# Mutating a nanobody against the HicA toxin

The target was HicA, the toxin of a *Thermococcus* toxin-antitoxin system.

Target sequence: MPMKRDHLVSTLTSKGFQKVTNRDHDWFFFVDPHTGEVYTQIRTKLSRGKKYKTLSDDLLQKIRRQLKFENKKQFTDYIKCTYTHVDHYNSLKQRGLI

Starting nanobody, numbered sequentially rather than by an antibody scheme: DVQLVESGGGLVQAGGSLGLSCAASGTIADLDIMGWYRQAPGKQREMVATSLSEDVTLYADSAKGRFTISRDNAKNTVYLQMNSLKPEDTAVYYCNYVLFYDDETMESYWGQGTQVTVSS

Structure prediction before any mutation:
Amino acid sequence: MPMKRDHLVSTLTSKGFQKVTNRDHDWFFFVDPHTGEVYTQIRTKLSRGKKYKTLSDDLLQKIRRQLKFENKKQFTDYIKCTYTHVDHYNSLKQRGLI
Amino acid sequence: DVQLVESGGGLVQAGGSLGLSCAASGTIADLDIMGWYRQAPGKQREMVATSLSEDVTLYADSAKGRFTISRDNAKNTVYLQMNSLKPEDTAVYYCNYVLFYDDETMESYWGQGTQVTVSS
């Protein structure tokens, strides 16, 4: 199901991702909840503009993969706030991704 | 290949200041993340400061209020101004550049390190 860009951005910035804006794109990088270290290998990039106000299911799948959520349910749980910043840190650490 | 040239390290008395710089040979990326790390003997390398952009910086708790990271994108150079230095700041300091050519392609480069020694 498509999703509002602003909702995803709000979720990411409130739940463990640092936003970095350049001319055409917003970049999001995962932040260690304990040390504040940035893990640049866990990232995504979003385009801005009117045609990007709603994110398609295909784009959401790409974003999920880039942010290293294991499956759609885990990503949905993150957006609904039942899967936390620390939960994702633990998942990434256990999987050797960070 | 990107090559990093670090300078500015040395010996300083406690309470003193040092400025570090690190210049990268020219390359063009969509986003450049520049940072400073340090490693003291017998310790793991730790982040000191990271410039995610001209407007977004992150500092380790040990650096806040004393160290300032800045960058000059035209010169492809990152700086670390270190004030109120303490003996526990003694370490080898490394610059790090992470270059994003697109959202799928990134490269990470490290300097060879510069020694900072703070005497009591």

All structures and outcomes here are computed predictions, and none was measured in the laboratory.

## CDR3 and CDR1 near the target's basic residues

Trial 1 combined D102E and D103E in CDR3. The binder's Asp102 had only grazed the target's Trp27, whereas Asp103 had touched Trp27 and Lys45, hydrogen-bonded to Arg43 and Gln66, and formed a salt bridge with Lys62. In this variant, the binder's predicted hold on the target was stronger, and it became the running best. Neither glutamate made a lasting contact, but the binder's Glu104 gained a backbone hydrogen bond to Arg43, Met47 met the target's Gly36 and Thr50 met Val38, while Met106 left Arg43. The benefit may have come from this resettling.

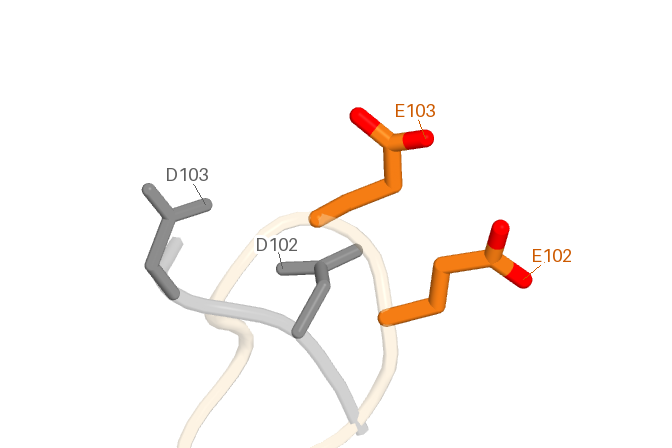
D102E and D103E, with the old binder laid onto the new pose, old side chains gray and new ones orange; target residues, blue in these close-ups, are too distant to appear. These views use one predicted model apiece and draw its polar contacts as dashes; only those that persist from model to model count as bonds in the text.

Trial 2 made M106Q in CDR3, where methionine now rested against the target's Thr40. Following this mutation, predicted binding was greatly reduced. The variant could not be placed reliably, perhaps because a polar amide was a poor substitute for a nonpolar contact in these surroundings.

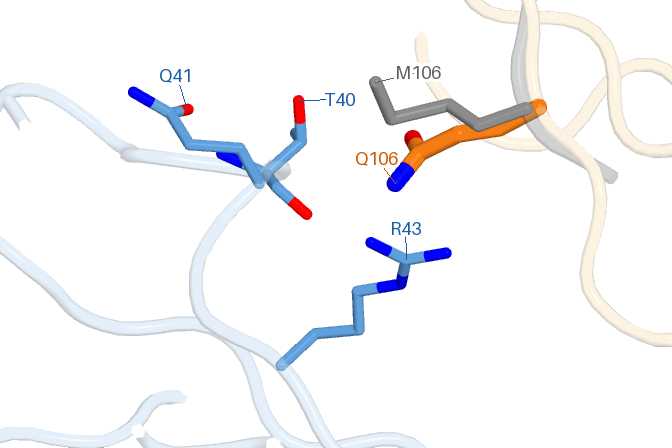
M106Q laid onto the earlier pose, with the target's Thr40, Gln41 and Arg43.

Trial 3 made D30E in CDR1, where aspartate had brushed the target's Asn22. Computed scoring placed the variant above the running best, and it was carried forward. Glu30 formed a backbone hydrogen bond with Asn22, a hydrogen bond with His25 and a salt bridge with Lys45, and lay against Trp27. The extra methylene probably brought the carboxylate within reach. Meanwhile the binder's Glu104 exchanged Lys45 for Lys62, and Ile33 replaced Met106 against Thr40.

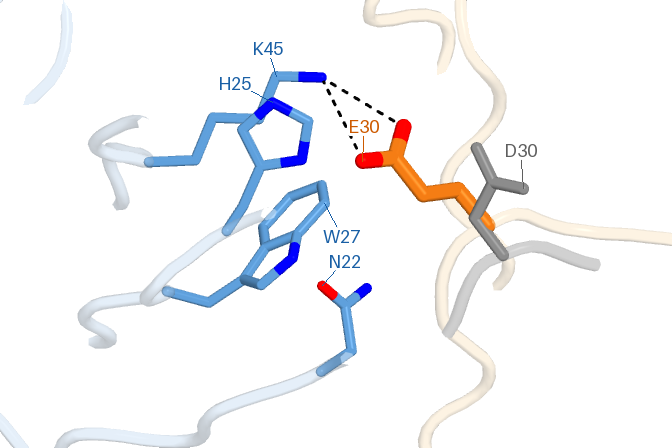
D30E with the target's Asn22, His25, Trp27 and Lys45.

## The strand face around Trp27 and Phe29

Trial 4 combined I33K, F100D and E104Q. In CDR1, Ile33 had touched the target's Phe29 and Thr40; in CDR3, Phe100 had covered Trp27, Phe29, Thr40 and Arg43, and Glu104 had bonded to Arg43, Lys62 and Gln66. Carrying these mutations, the nanobody was expected to be a far weaker binder than the running best. No dependable binding position emerged. Charges on an aromatic patch and a forfeited salt bridge were both plausible causes.

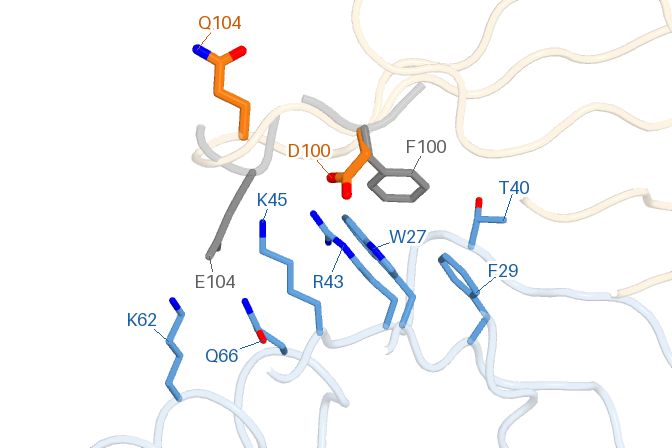
F100D and E104Q laid onto the earlier pose, with target residues including Trp27, Phe29, Arg43 and Lys62.

Trial 5 combined L31F, I33A and L52G. The binder's Leu31 had lain against the target's Trp27 and Phe29, Ile33 against Phe29 and Thr40, and Leu52, in CDR2, against Gln18 and Val20. The variant's modelled hold was much weaker, and its placement was uncertain. Enlarging one side chain while trimming the others probably spoiled the hydrophobic fit.

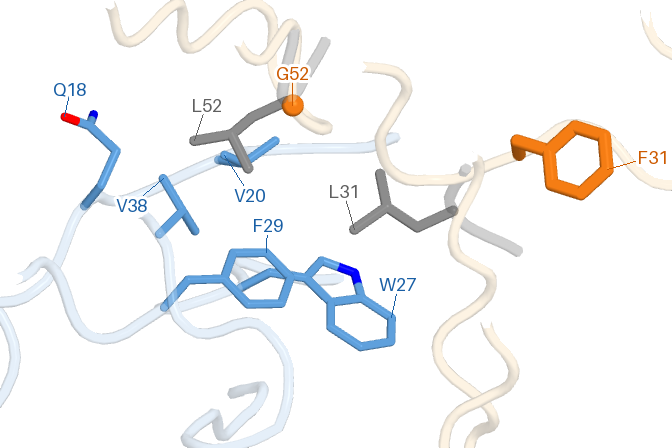
L52G and L31F laid onto the earlier pose, with the target's Gln18, Val20, Trp27, Phe29 and Val38.

Trial 6 made M106Q again, now that the binder carried Glu30 and its methionine touched the target's Gln41. Following the mutation, predicted binding fell sharply. Again no reliable arrangement appeared, suggesting that glutamine did not suit these surroundings either.

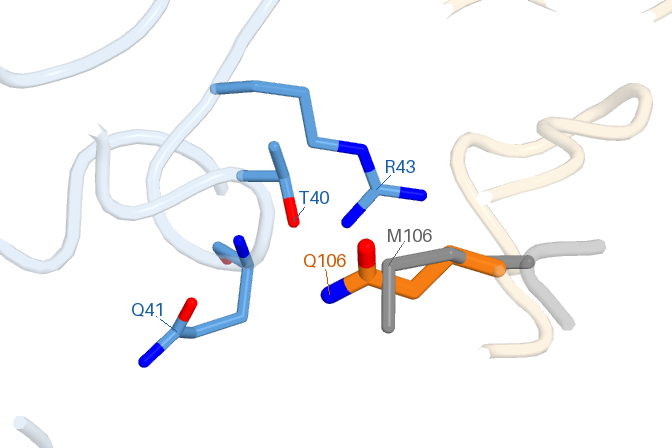
M106Q laid onto the earlier pose, with the target's Thr40, Gln41 and Arg43.

## CDR2 and the neighboring hydrophobic contacts

Trial 7 made L52Y, replacing the leucine that met the target's Gln18 and Val20. Computed scoring put it far below the running best. Tyr52 touched Val20 and Val38 but not Gln18, and other contacts lapsed, including the binder's Glu30 with His25 and Ile33 with Thr40. The bulky ring may have nudged the surfaces out of register.

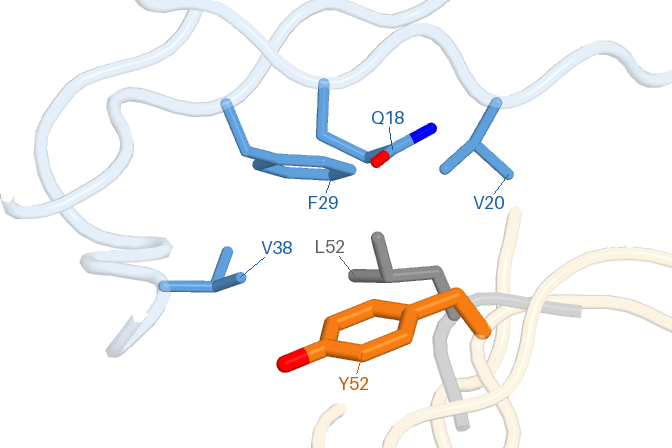
L52Y with the target's Gln18, Val20, Phe29 and Val38.

Trial 8 combined L52I, Y59F and M106L. Leu52 had touched the target's Gln18 and Val20, Met106 had touched Gln41, and Tyr59 in CDR2 had no regular partner. With these mutations, the nanobody was predicted to bind far more weakly. It sat differently, with Ile52 against Val20, Trp27 and Phe29, Leu106 against Gln66, and Phe59 still free. Even these conservative changes apparently disturbed the fit, though their effects could not be separated.

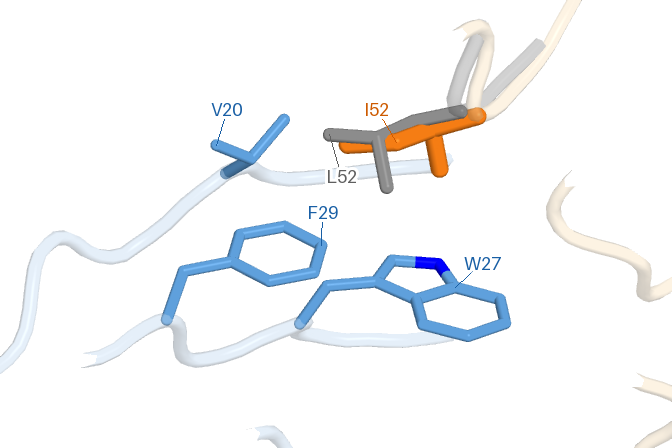
L52I, with the old binder laid onto the new pose, beside the target's Val20, Trp27 and Phe29.

Trial 9 made L31I, where leucine had rested on the target's Trp27 and Phe29. In the L31I variant, the predicted hold was much weaker, and no trustworthy placement was found. Isoleucine is the same size as leucine but branches nearer the backbone, so shape probably mattered as well as hydrophobicity.

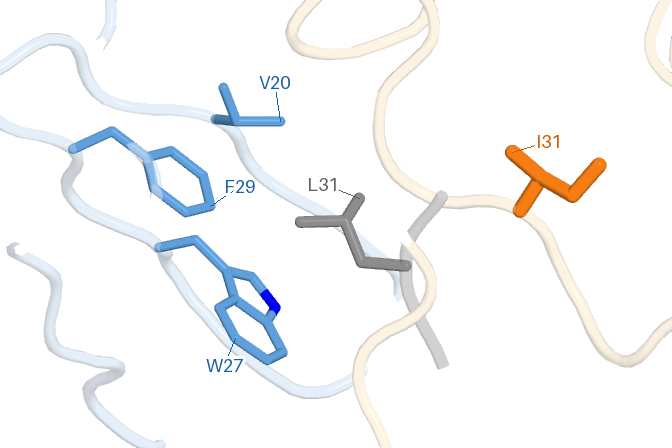
L31I laid onto the earlier pose, with the target's Val20, Trp27 and Phe29.

Trial 10 made F100T, replacing the ring that spanned the target's Trp27, Phe29, Thr40 and Arg43. Following F100T, modelled binding was greatly reduced. The binder adopted another orientation, with Thr100 against Trp27 and Lys45. A small, partly polar side chain, without other changes, may have been unable to anchor CDR3 on the aromatic patch.

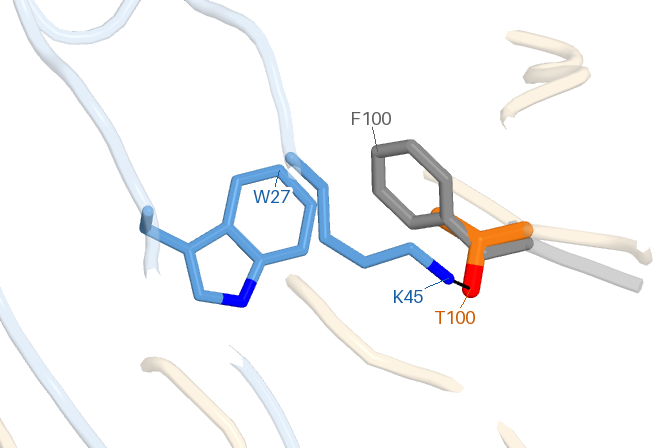
F100T, with the old binder laid onto the new pose, beside the target's Trp27 and Lys45.

Trial 11 made V56F in CDR2, where valine had touched the target's Gln18 and Val20. Computed scoring left it far below the running best. Phe56 reached only Gln18, while the binder's Leu52 lost Gln18 and Met47 lost the target's Glu37. The ring probably crowded its neighbors.

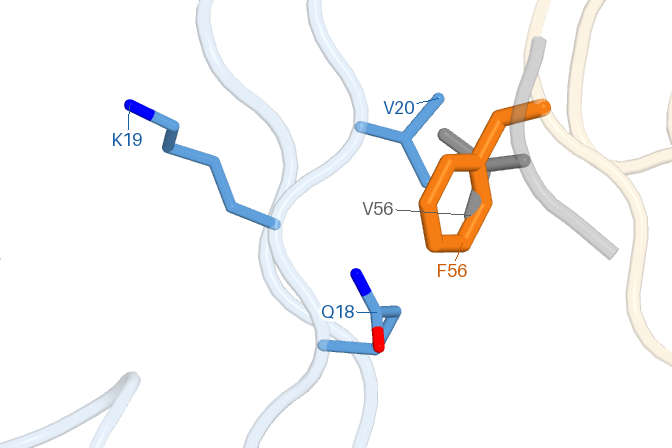
V56F with the target's Gln18, Lys19 and Val20.

## The CDR1 edge and contacts across the loops

Trial 12 combined E30Q, V56K and F100M. Glu30 had engaged the target's Asn22, His25, Trp27 and Lys45; Val56 had met Gln18 and Val20; and Phe100 had covered Trp27, Phe29, Thr40 and Arg43. Carrying these mutations, the nanobody was expected to bind much more weakly. Met100 kept the ring's partners, but Gln30 lost His25 and the Lys45 salt bridge, Lys56 lost Val20, and the binder's Glu104 lost Lys62. Poorer charge pairing was a plausible contributor.

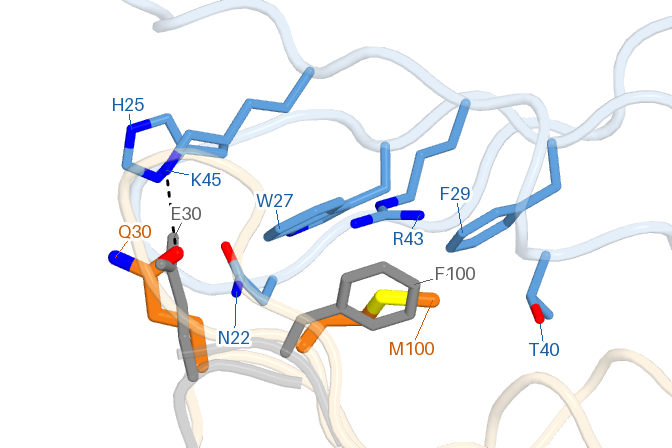
F100M and E30Q with target residues including His25, Trp27, Phe29, Arg43 and Lys45.

Trial 13 combined L52V, S53L and F100W. Leu52 had touched the target's Gln18 and Val20, Ser53 had skimmed Val20, and Phe100 had occupied the aromatic patch. The variant's predicted hold was weaker. In a changed orientation, Val52 met Val20, Trp27 and Phe29, Leu53 met Asn22, and Trp100 met Trp27 and Lys45. The redistributed bulk may have fitted the original site poorly.

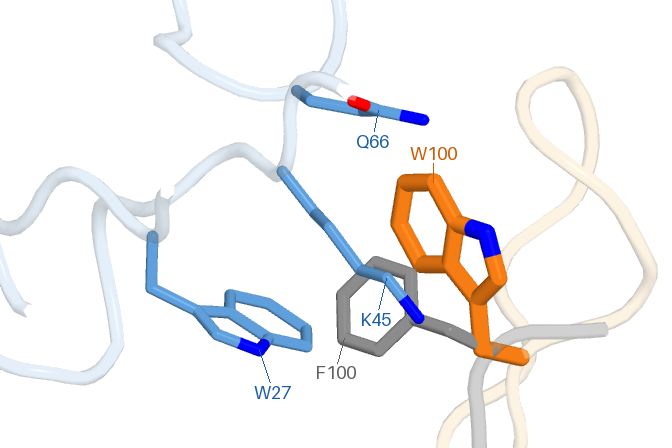
F100W, with the old binder laid onto the new pose, beside the target's Trp27, Lys45 and Gln66.

Trial 14 combined E30S, L31W and E102W. Glu30 had held its network around the target's Lys45, Leu31 had touched Trp27 and Phe29, and Glu102 had just reached Lys45. Following these mutations, predicted binding dropped steeply. The binder shifted, and none of the new residues kept a contact. Serine was probably too short, and the tryptophans may have been hard to accommodate.

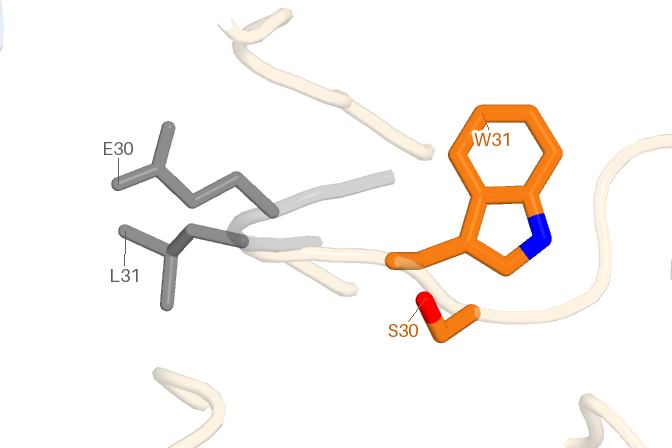
E30S and L31W, with the old binder laid onto the new pose and no target residue near enough to draw.

Trial 15 combined E30P, L52V and V56T. Glu30 had engaged the target's Asn22, His25, Trp27 and Lys45, while Leu52 and Val56 had shared Gln18 and Val20. Computed scoring placed the variant far below the running best. The binder lay differently, with Pro30 unengaged, Val52 against Val20, Trp27 and Phe29, and Thr56 against Val20. Proline lacks both a charge and a backbone NH, which may have contributed.

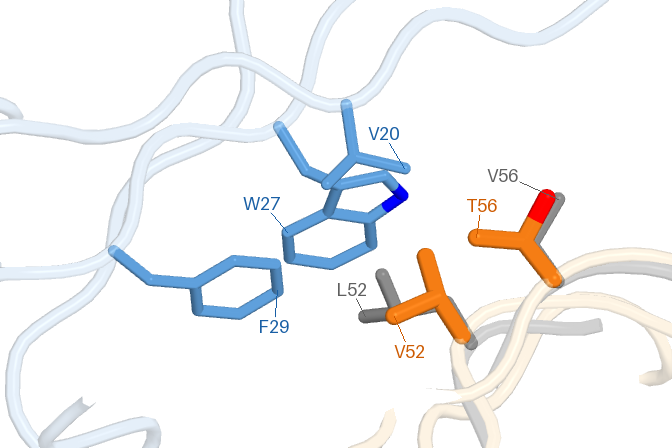
L52V and V56T, with the old binder laid onto the new pose, beside the target's Val20, Trp27 and Phe29.

Trial 16 combined E30S, L99K and M106L. Glu30 had made the same contacts, Leu99 in CDR3 had no steady partner, and Met106 had touched the target's Gln41. With these mutations, the nanobody was predicted to be a weaker binder. Ser30 and Lys99 made no lasting contact, and Leu106 met Arg43. The binder's Leu31 also lost Phe29, and Phe100 lost Thr40. Losing the glutamate's network was again a likely cost.

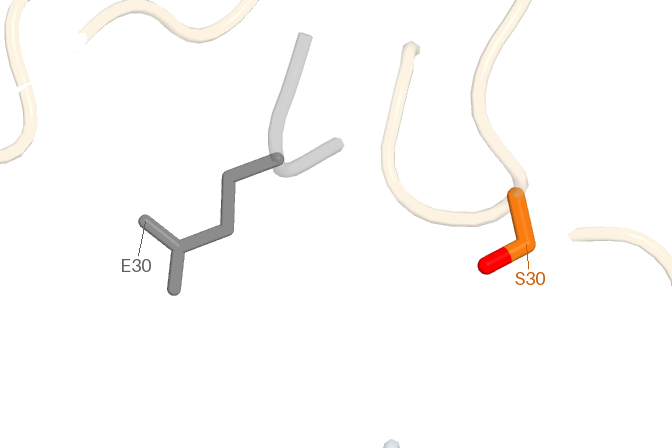
E30S, with the old binder laid onto the new pose and no target residue near enough to draw.

## CDR2 and CDR3 around the target's loop and Arg43

Trial 17 combined L58I, F100V and M106Q. Leu58 in CDR2 had touched the target's Gln18 and Val38, Phe100 had covered Trp27, Phe29, Thr40 and Arg43, and Met106 had touched Gln41. The variant's predicted hold was stronger, and it became the running best. Ile58 met the target's Gln18, Val31 and Gly36, Val100 kept Trp27, Phe29 and Arg43, and Gln106 hydrogen-bonded to Thr40 and Arg43. The binder's Glu102 took over the backbone bond to Arg43 from Glu104, which also lost Lys62, and Glu30 lost His25.

Because M106Q alone had fared badly, its effect appeared to depend on one or both companions. Valine, as small as threonine but nonpolar, may have preserved the aromatic contact while making room for glutamine.

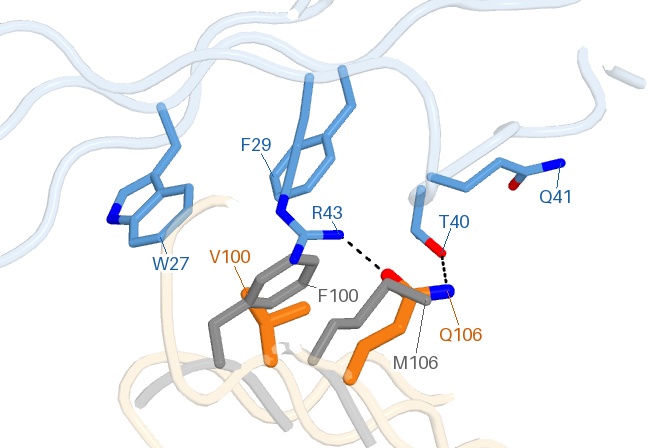
F100V and M106Q with the target's Trp27, Phe29, Thr40, Gln41 and Arg43.

Trial 18 combined D55G and E102D. Asp55 in CDR2 had no steady partner, while Glu102 had made the backbone hydrogen bond to the target's Arg43. Following these mutations, predicted binding was greatly reduced. The binder took another orientation, with neither new residue engaged. Either glycine's flexibility or the shorter acid might have altered a loop, but the contacts did not settle which.

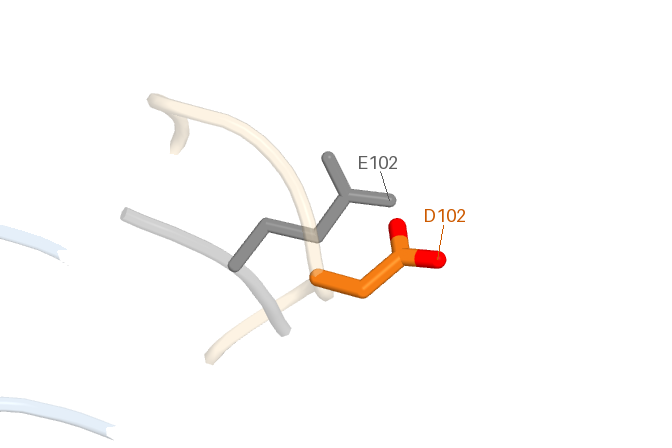
E102D, with the old binder laid onto the new pose and no target residue near enough to draw.

## What the target wants from a binder

The best design came from trial 17 and carried D30E, L58I, F100V, D102E, D103E and M106Q. It was predicted to bind far better than the starting nanobody, with a confidently modelled interface.

Final sequence: DVQLVESGGGLVQAGGSLGLSCAASGTIAELDIMGWYRQAPGKQREMVATSLSEDVTIYADSAKGRFTISRDNAKNTVYLQMNSLKPEDTAVYYCNYVLVYEEETQESYWGQGTQVTVSS

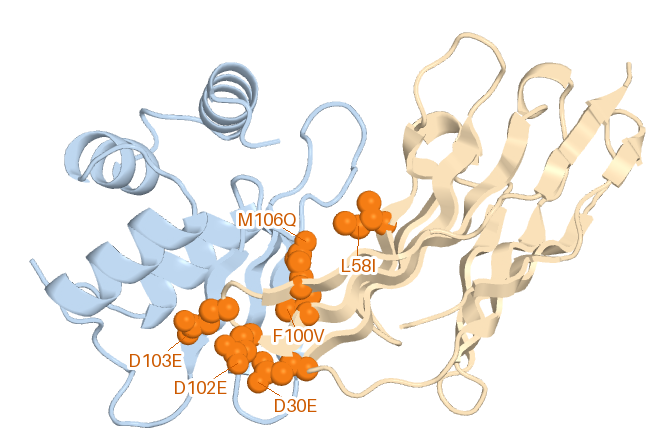
The final complex, with the target pale blue, the binder pale orange and the mutated side chains as orange spheres.

The predictions favored closely fitted aliphatic side chains on the target's strand face: binder Leu31, Ile33 and Val100 around Trp27 and Phe29, with Leu52, Val56 and Ile58 extending toward Gln18, Val20 and the adjoining loop.

At the basic edge, they favored long acidic side chains, with binder Glu30 pairing with Lys45 and, in the final model, Glu103 pairing with Lys62. The target's Arg43 drew backbone hydrogen bonds from binder Glu102, Glu103 and Thr105. Gln106 bonded to Thr40 and Arg43, but was favored only alongside Ile58 and Val100.

The predictions argued against aromatic rings at binder positions 52 and 56, isoleucine at 31, and threonine alone at 100. With less certainty, since these mutations came in groups, they also disfavored removing the charge at 30 or placing charges on the aromatic patch.